# Tuning an antibody Fv against a Clostridiaceae metallopeptidase

The target is a metallopeptidase family protein from a Clostridiaceae bacterium. The site spans helices, strands and loops, mixing hydrophobic patches with acidic and basic side chains.

Target sequence: MSFPDYETIQEWLGEELEALPEAFFEGLNLGVVLMETIQYHEKSRPESPLFILGQYQRSGIGAQIVIYYGSFRAAYRGYSEERIREELRGTLRHEFRHHMEIRSGFRDLEEEDAYYLAKYEERFREHE

Starting Fv: VH: EVQLLESGGGLVQPGGSLRLSCAASGFSVNTSNMNWVRQAPGKGLEWVSSIPAVSVKTYYADSVKGRFTISRDNSKNTLYLQMNSLRAEDTAVYYCAGVDTEEELWVWGQGTTVTVSS VL: DIQMTQSPSSLSASVGDRVTITCRSSQRIFEYINWYQQKPGKAPKLLIFVADELQSGVPSRFRGSGSETDFTLTISGLQPEDSATYYCQQQKRAPWTFGGGTKVEIK

Co-folded model of the target and the binder:
Amino acid sequence: MSFPDYETIQEWLGEELEALPEAFFEGLNLGVVLMETIQYHEKSRPESPLFILGQYQRSGIGAQIVIYYGSFRAAYRGYSEERIREELRGTLRHEFRHHMEIRSGFRDLEEEDAYYLAKYEERFREHE
Amino acid sequence: EVQLLESGGGLVQPGGSLRLSCAASGFSVNTSNMNWVRQAPGKGLEWVSSIPAVSVKTYYADSVKGRFTISRDNSKNTLYLQMNSLRAEDTAVYYCAGVDTEEELWVWGQGTTVTVSS
Amino acid sequence: DIQMTQSPSSLSASVGDRVTITCRSSQRIFEYINWYQQKPGKAPKLLIFVADELQSGVPSRFRGSGSETDFTLTISGLQPEDSATYYCQQQKRAPWTFGGGTKVEIK
Repeated sequence: MSFPDYETIQEWLGEELEALPEAFFEGLNLGVVLMETIQYHEKSRPESPLFILGQYQRSGIGAQIVIYYGSFRAAYRGYSEERIREELRGTLRHEFRHHMEIRSGFRDLEEEDAYYLAKYEERFREHE
Repeated sequence: EVQLLESGGGLVQPGGSLRLSCAASGFSVNTSNMNWVRQAPGKGLEWVSSIPAVSVKTYYADSVKGRFTISRDNSKNTLYLQMNSLRAEDTAVYYCAGVDTEEELWVWGQGTTVTVSS
Repeated sequence: DIQMTQSPSSLSASVGDRVTITCRSSQRIFEYINWYQQKPGKAPKLLIFVADELQSGVPSRFRGSGSETDFTLTISGLQPEDSATYYCQQQKRAPWTFGGGTKVEIK
């Protein structure tokens, strides 16, 4: 099957993290993790799955960025390594923007996420 | 239930080496930032080392840089601390610690004692 | 490195008293601070994170406050089981340094 294994994706993520400014990690006490599972959006439907590739999580014990290996494999199977790495970088940087916006009080990325979700839901309704 | 269990402590002479282990159960060391923290007899807590879930970087207190190495083995769900060139001031109880994000719980082991003495 | 200066180093108080422990960082750490309780012979226990959030199961008599560089842990209505040593720890960035500790004794 044409998709890098978990260990390869983990190595690529590690390299991307090393390229980020140290200031990005301030307050991210739970760090970045790579989960093997597929994560579906709660509004996902079996006939038209909506994958969550990454997620910025704040809980009572800290802040964390989660990247879902299973979702990447499901979404990008058969893509070139260059394209998959591009998508990992984009996903990772998107989640760091969430982190920085929460720290700074800016809401621009959260509004952007809401906009893209609304567009996805609009397209899903058209197919119903 | 979620547990961390340290082992590998003991009596060692200055200049010696020792490897500490921390076996995790109920969560994965691969999905948590893992830490070693020590406490010398009658003293406060001192952070020693960290290994992030995703990173090739490891982090060390200045007092142990170049002598200690943190690592993990995901297949055994175990965290390690390799301690070389040990000194009397390394005498302490060593704890491993991590976070179980599903239970929203900081998890600490019970500690393992390292004594560095002639 | 971020230094954490904790005071007092020890205190003695009666059951029912209000006690306050302070922690000051050598640089701005905003709200990124944890507070731990440690009883003799036991591992530390997280009480407070992000300056003022109580860990699940921690009695409401414990309260964290402060921001930037100056932080406090307050115990309102001290109980016998609160006899312990308390530590702050910054969570802004590695090295994840601790304060020197405050030993609380019951009179």

Numbering runs sequentially along each chain, without an antibody scheme. All structures here are computer models, and the binding effects are predicted from them rather than measured. Each round makes one or more swaps in the parent, meaning the best design so far.

## The hydrophobic contacts

Round 1 tries heavy-chain A53Y + light-chain F49L, and the predicted binding outcome, relative to the parent, is a large loss. Heavy-chain Ala53 in CDR-H2 rests against target Val33, its backbone hydrogen-bonded to target Gln10. Light-chain Phe49, a framework residue, covers target Gly60 and Ile61. The variant cannot be placed reliably on the target. Tyrosine may be too bulky, or leucine may cover less surface, but the effects cannot be separated.

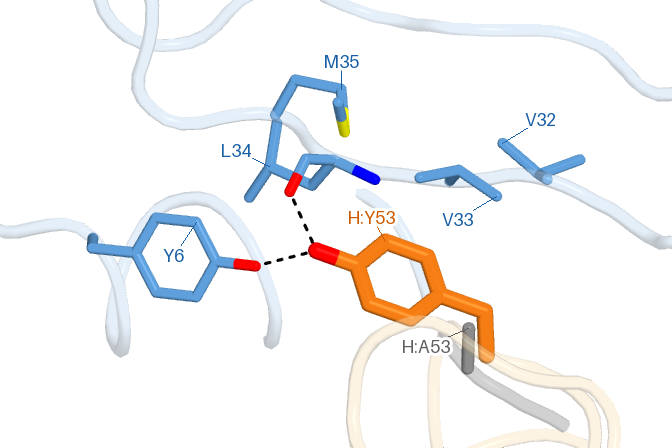
Heavy-chain A53Y, old side chain gray and new one orange, with target Tyr6 and Val32 through Met35 in blue. Each close-up shows one of several predicted models, with close polar atoms joined by dashes; the text counts only contacts that most of the models share.

With heavy-chain V99L in round 2, the binder is predicted to hold the target far less firmly. Val99 in CDR-H3 sits against target Leu30 and Ile61, and the leucine variant yields no trustworthy binding geometry. Leucine is also hydrophobic but reaches farther, so limited room is a plausible cause. The starting design remains the parent.

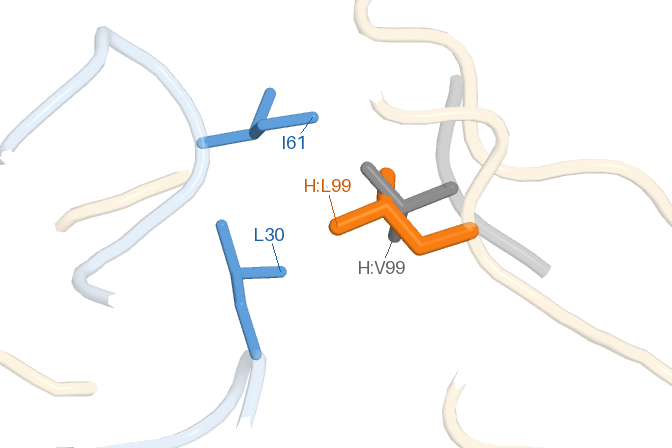
Heavy-chain V99L with target Leu30 and Ile61.

## The light-chain loops and CDR-H1

Round 3 brings light-chain K92F, and the modelled interaction benefits. Lys92 in CDR-L3 lies against target Glu26 and shares a backbone hydrogen bond with target Gly27. Phenylalanine keeps these contacts and adds packing against Gly27, while light-chain Arg93 settles against Glu26. A flat ring probably suits the surface that glycine leaves open. The swap is carried forward.

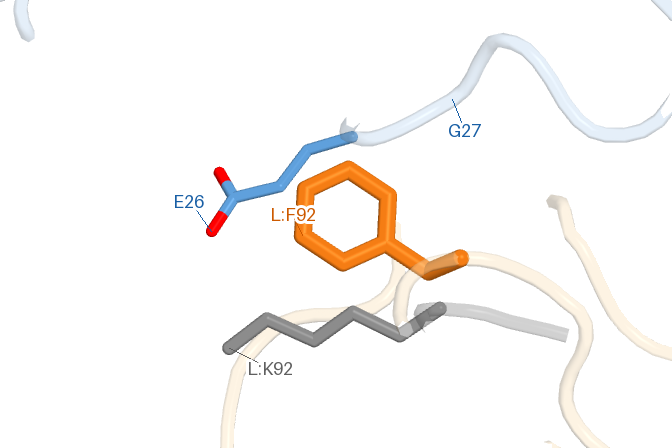
Light-chain K92F with target Glu26 and Gly27.

In round 4, heavy-chain L105I + light-chain E31F comes out as a predicted loss. Heavy-chain position 105 in CDR-H3 only grazes target Ile61 with either side chain. Light-chain Glu31 in CDR-L1 gives up its salt bridge to target Arg58, and phenylalanine finds no stable partner. An unused aromatic ring may be costly here, though neither swap is tested alone. Both are dropped.

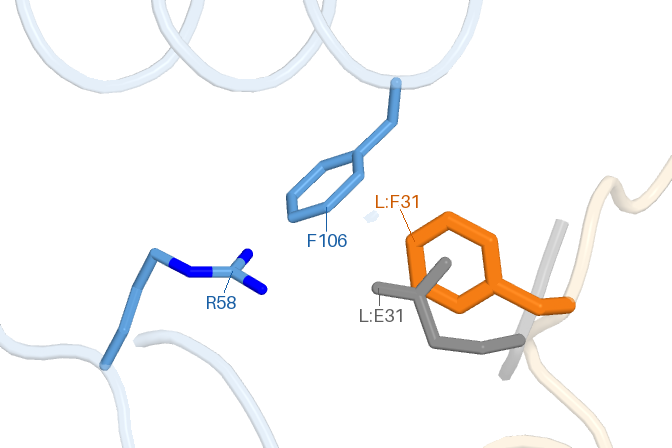
Light-chain E31F with target Arg58 and Phe106.

With heavy-chain T31H + light-chain E53N in round 5, the binder is expected to grip more firmly. Heavy-chain Thr31 in CDR-H1 touches target Met35. Histidine, larger and able to both pack and hydrogen-bond, keeps that contact, reaches target Val33 and bonds to target Glu36. Light-chain position 53 in CDR-L2 skims target Gly60 before and after. The contacts point toward histidine, but the gain belongs to the pair, and both join the parent.

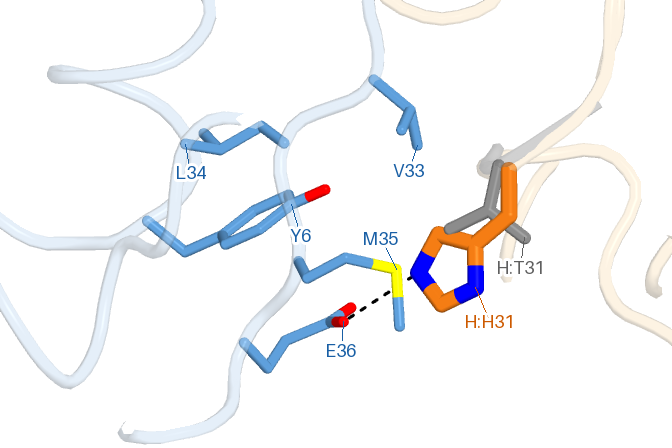
Heavy-chain T31H with target Val33, Met35 and Glu36.

## The target's charged patches

Round 6 tests light-chain R28N + light-chain R93Q, and the computed interaction is essentially unaffected. Position 28 in CDR-L1 makes no lasting contact either way. Arg93 in CDR-L3 trades its packing and salt bridge with target Glu26 for a glutamine hydrogen bond, suggesting that a neutral polar partner can suffice. The parent stays.

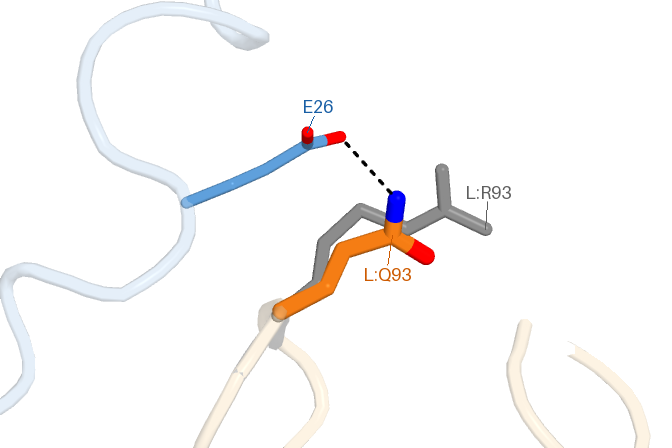
Light-chain R93Q with target Glu26.

For light-chain F30N + light-chain E31L in round 7, the predicted outcome is a wash. Phe30 in CDR-L1 brushes target Arg103, and asparagine makes only glancing contact with target Arg103, Phe106 and Arg107. Leu31 loses the salt bridge to target Arg58 and gains nothing steady. That bridge therefore looks dispensable here, and its loss alone is a doubtful explanation for round 4. Neither swap is kept.

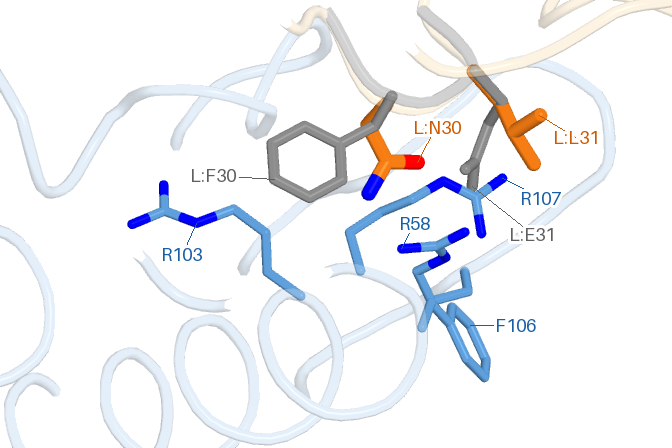
Light-chain F30N + light-chain E31L with target Arg58, Arg103, Phe106 and Arg107.

With heavy-chain V56S + light-chain F30E in round 8, the modelled hold on the target is firmer. In CDR-H2, heavy-chain Val56 leans on target Glu18, whereas the smaller serine lies against target Gly14 and Leu17. Light-chain Glu30 replaces a marginal aromatic contact with salt bridges to target Arg103 and Arg107. Matching charges, a closer fit to the helix, or both could be responsible. This variant becomes the parent.

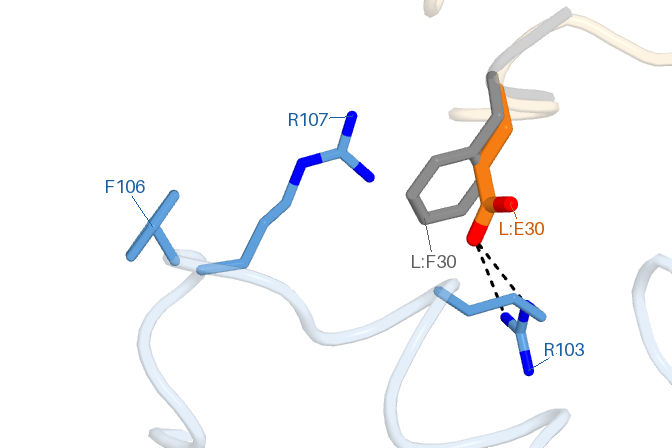
Light-chain F30E with target Arg103, Phe106 and Arg107.

Round 9 makes light-chain R93K, and the predicted interaction hardly changes. Lysine reproduces arginine's packing and salt bridge with target Glu26, as another long, positive side chain reasonably would. The parent keeps arginine.

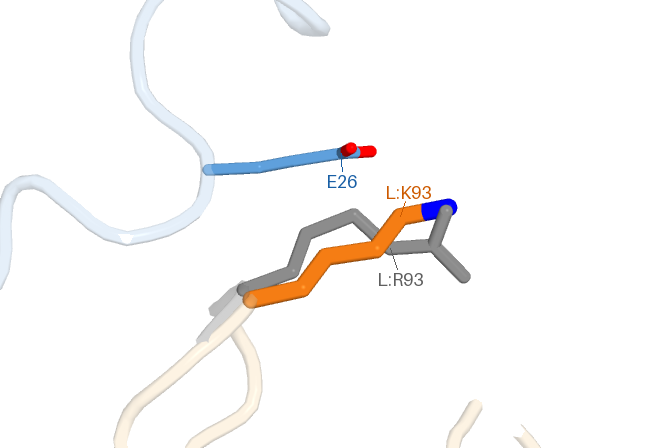
Light-chain R93K with target Glu26.

## Around the heavy-chain loops

Round 10 is heavy-chain N33F, and the computed outcome is a wash. Asn33 in CDR-H1 hydrogen-bonds to the backbone of target Asn29, while phenylalanine instead lies over target Leu30 and Gly31. Elsewhere, heavy-chain Thr101 loses its contact with target Ile61, and light-chain Glu30 its bridge to target Arg107. Gains and losses seem to cancel, and the swap is set aside.

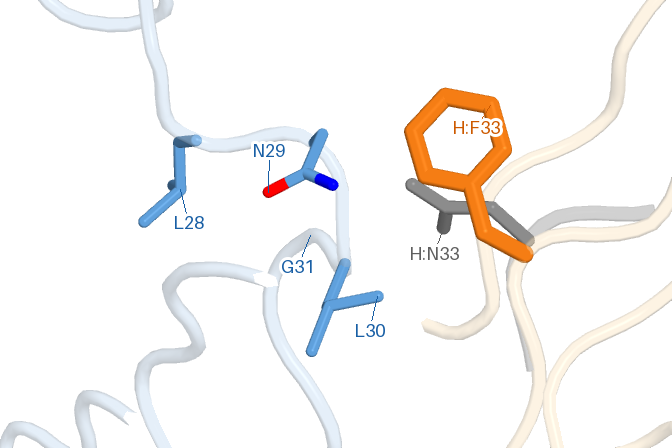
Heavy-chain N33F with target Asn29, Leu30 and Gly31.

With heavy-chain N30K + heavy-chain L105R in round 11, the binder is predicted to hold about as firmly. Asn30 in CDR-H1 hydrogen-bonds to target Tyr6 and Gln10. Lysine exchanges those bonds for packing against Tyr6 and a salt bridge to target Glu36. Leu105 has no stable contact in this parent, and arginine merely brushes target Ile61. Light-chain Glu30 again loses its bridge to target Arg107. It looks like an even trade, and the parent stands.

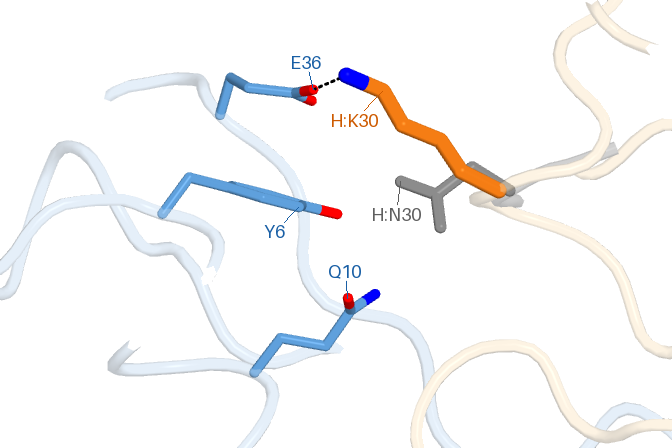
Heavy-chain N30K with target Tyr6, Gln10 and Glu36.

Round 12 combines heavy-chain N33Y + heavy-chain Y59R, leaving the modelled interaction about the same. Like phenylalanine, Tyr33 gives up the bond to target Asn29 and covers target Leu30 and Gly31. In CDR-H2, Arg59 turns a hydrogen bond with target Glu22 into a salt bridge. Heavy-chain Ser56 and Lys57 pick up target Glu18 and Phe25 respectively, while heavy-chain Thr101 leaves target Ile61. The contacts do not explain why the additions bring no gain. Neither swap is retained.

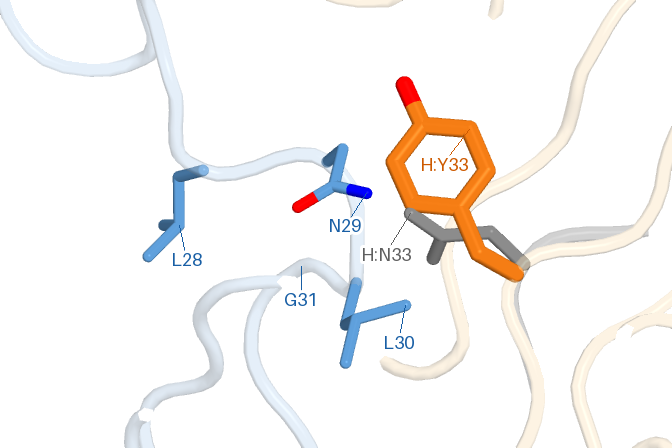
Heavy-chain N33Y with target Asn29, Leu30 and Gly31.

For heavy-chain N30R + light-chain E30Q in round 13, the prediction is a tie with the parent. Heavy-chain Arg30 behaves like lysine, replacing asparagine's hydrogen bonds with packing against target Tyr6 and a bridge to target Glu36. Light-chain Gln30 still touches target Arg103 but forms no salt bridges, and light-chain Phe92 loses its own contact with Arg103. Either the heavy-chain swap compensates, or glutamate's bridges matter less than they appear to. The parent is unchanged.

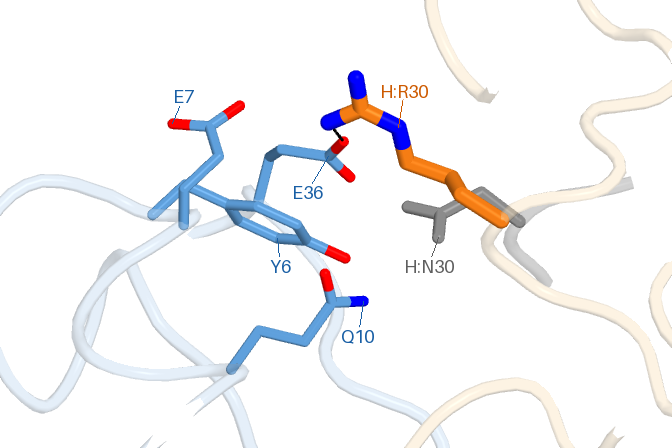
Heavy-chain N30R with target Tyr6, Gln10 and Glu36.

With heavy-chain V99S + light-chain N53S in round 14, the expected grip is about as firm as before. Heavy-chain Val99 presses against target Leu30, whereas serine only skims Leu30 and Ile61. Light-chain Ser53 stays against target Gly60 but lacks the hydrogen bond to its backbone that asparagine makes in this parent. Heavy-chain Glu104 also loses target Ile61, and light-chain Glu30 its bridge to target Arg107. Read alongside round 2, this suggests position 99 tolerates shrinking much better than growing. Neither swap is adopted.

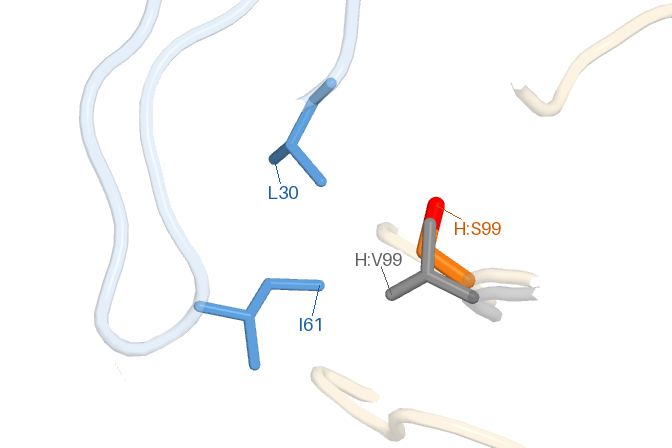
Heavy-chain V99S with target Leu30 and Ile61.

## The whole interface

The best design comes from round 8 and is predicted to bind far better than the start. It carries heavy-chain T31H + V56S and light-chain F30E + E53N + K92F.

Final Fv: VH: EVQLLESGGGLVQPGGSLRLSCAASGFSVNHSNMNWVRQAPGKGLEWVSSIPAVSSKTYYADSVKGRFTISRDNSKNTLYLQMNSLRAEDTAVYYCAGVDTEEELWVWGQGTTVTVSS VL: DIQMTQSPSSLSASVGDRVTITCRSSQRIEEYINWYQQKPGKAPKLLIFVADNLQSGVPSRFRGSGSETDFTLTISGLQPEDSATYYCQQQFRAPWTFGGGTKVEIK

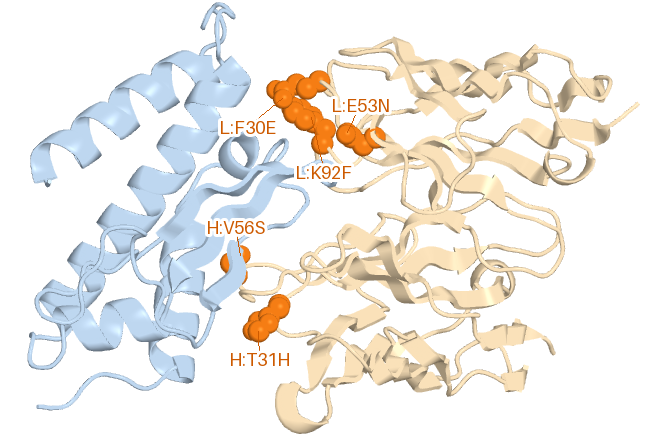
The final complex, target pale blue and binder pale orange, with side chains that differ from the start as orange spheres.

In the model, heavy-chain Val54 sits among target Leu13, Leu17, Val32 and Val33, while light-chain Tyr32, Gln91 and Trp96 gather around target Asn29. These look central, although no round tests them.

Around them, the predictions favor an aromatic ring at light-chain 92, over target Glu26 and Gly27, the only gain traced to a single swap. They also favor histidine at heavy-chain 31 paired with asparagine at light-chain 53, and a small residue at heavy-chain 56 paired with an acid at light-chain 30, facing the target's arginines. Light-chain 93 accepts a positive or neutral polar partner for target Glu26. Heavy-chain 30 tolerates long basic residues and heavy-chain 33 aromatic ones, without benefit.

The predictions favor keeping heavy-chain 99 no larger than valine. They also argue against tyrosine at heavy-chain 53 combined with leucine at light-chain 49, and against phenylalanine at light-chain 31 combined with isoleucine at heavy-chain 105.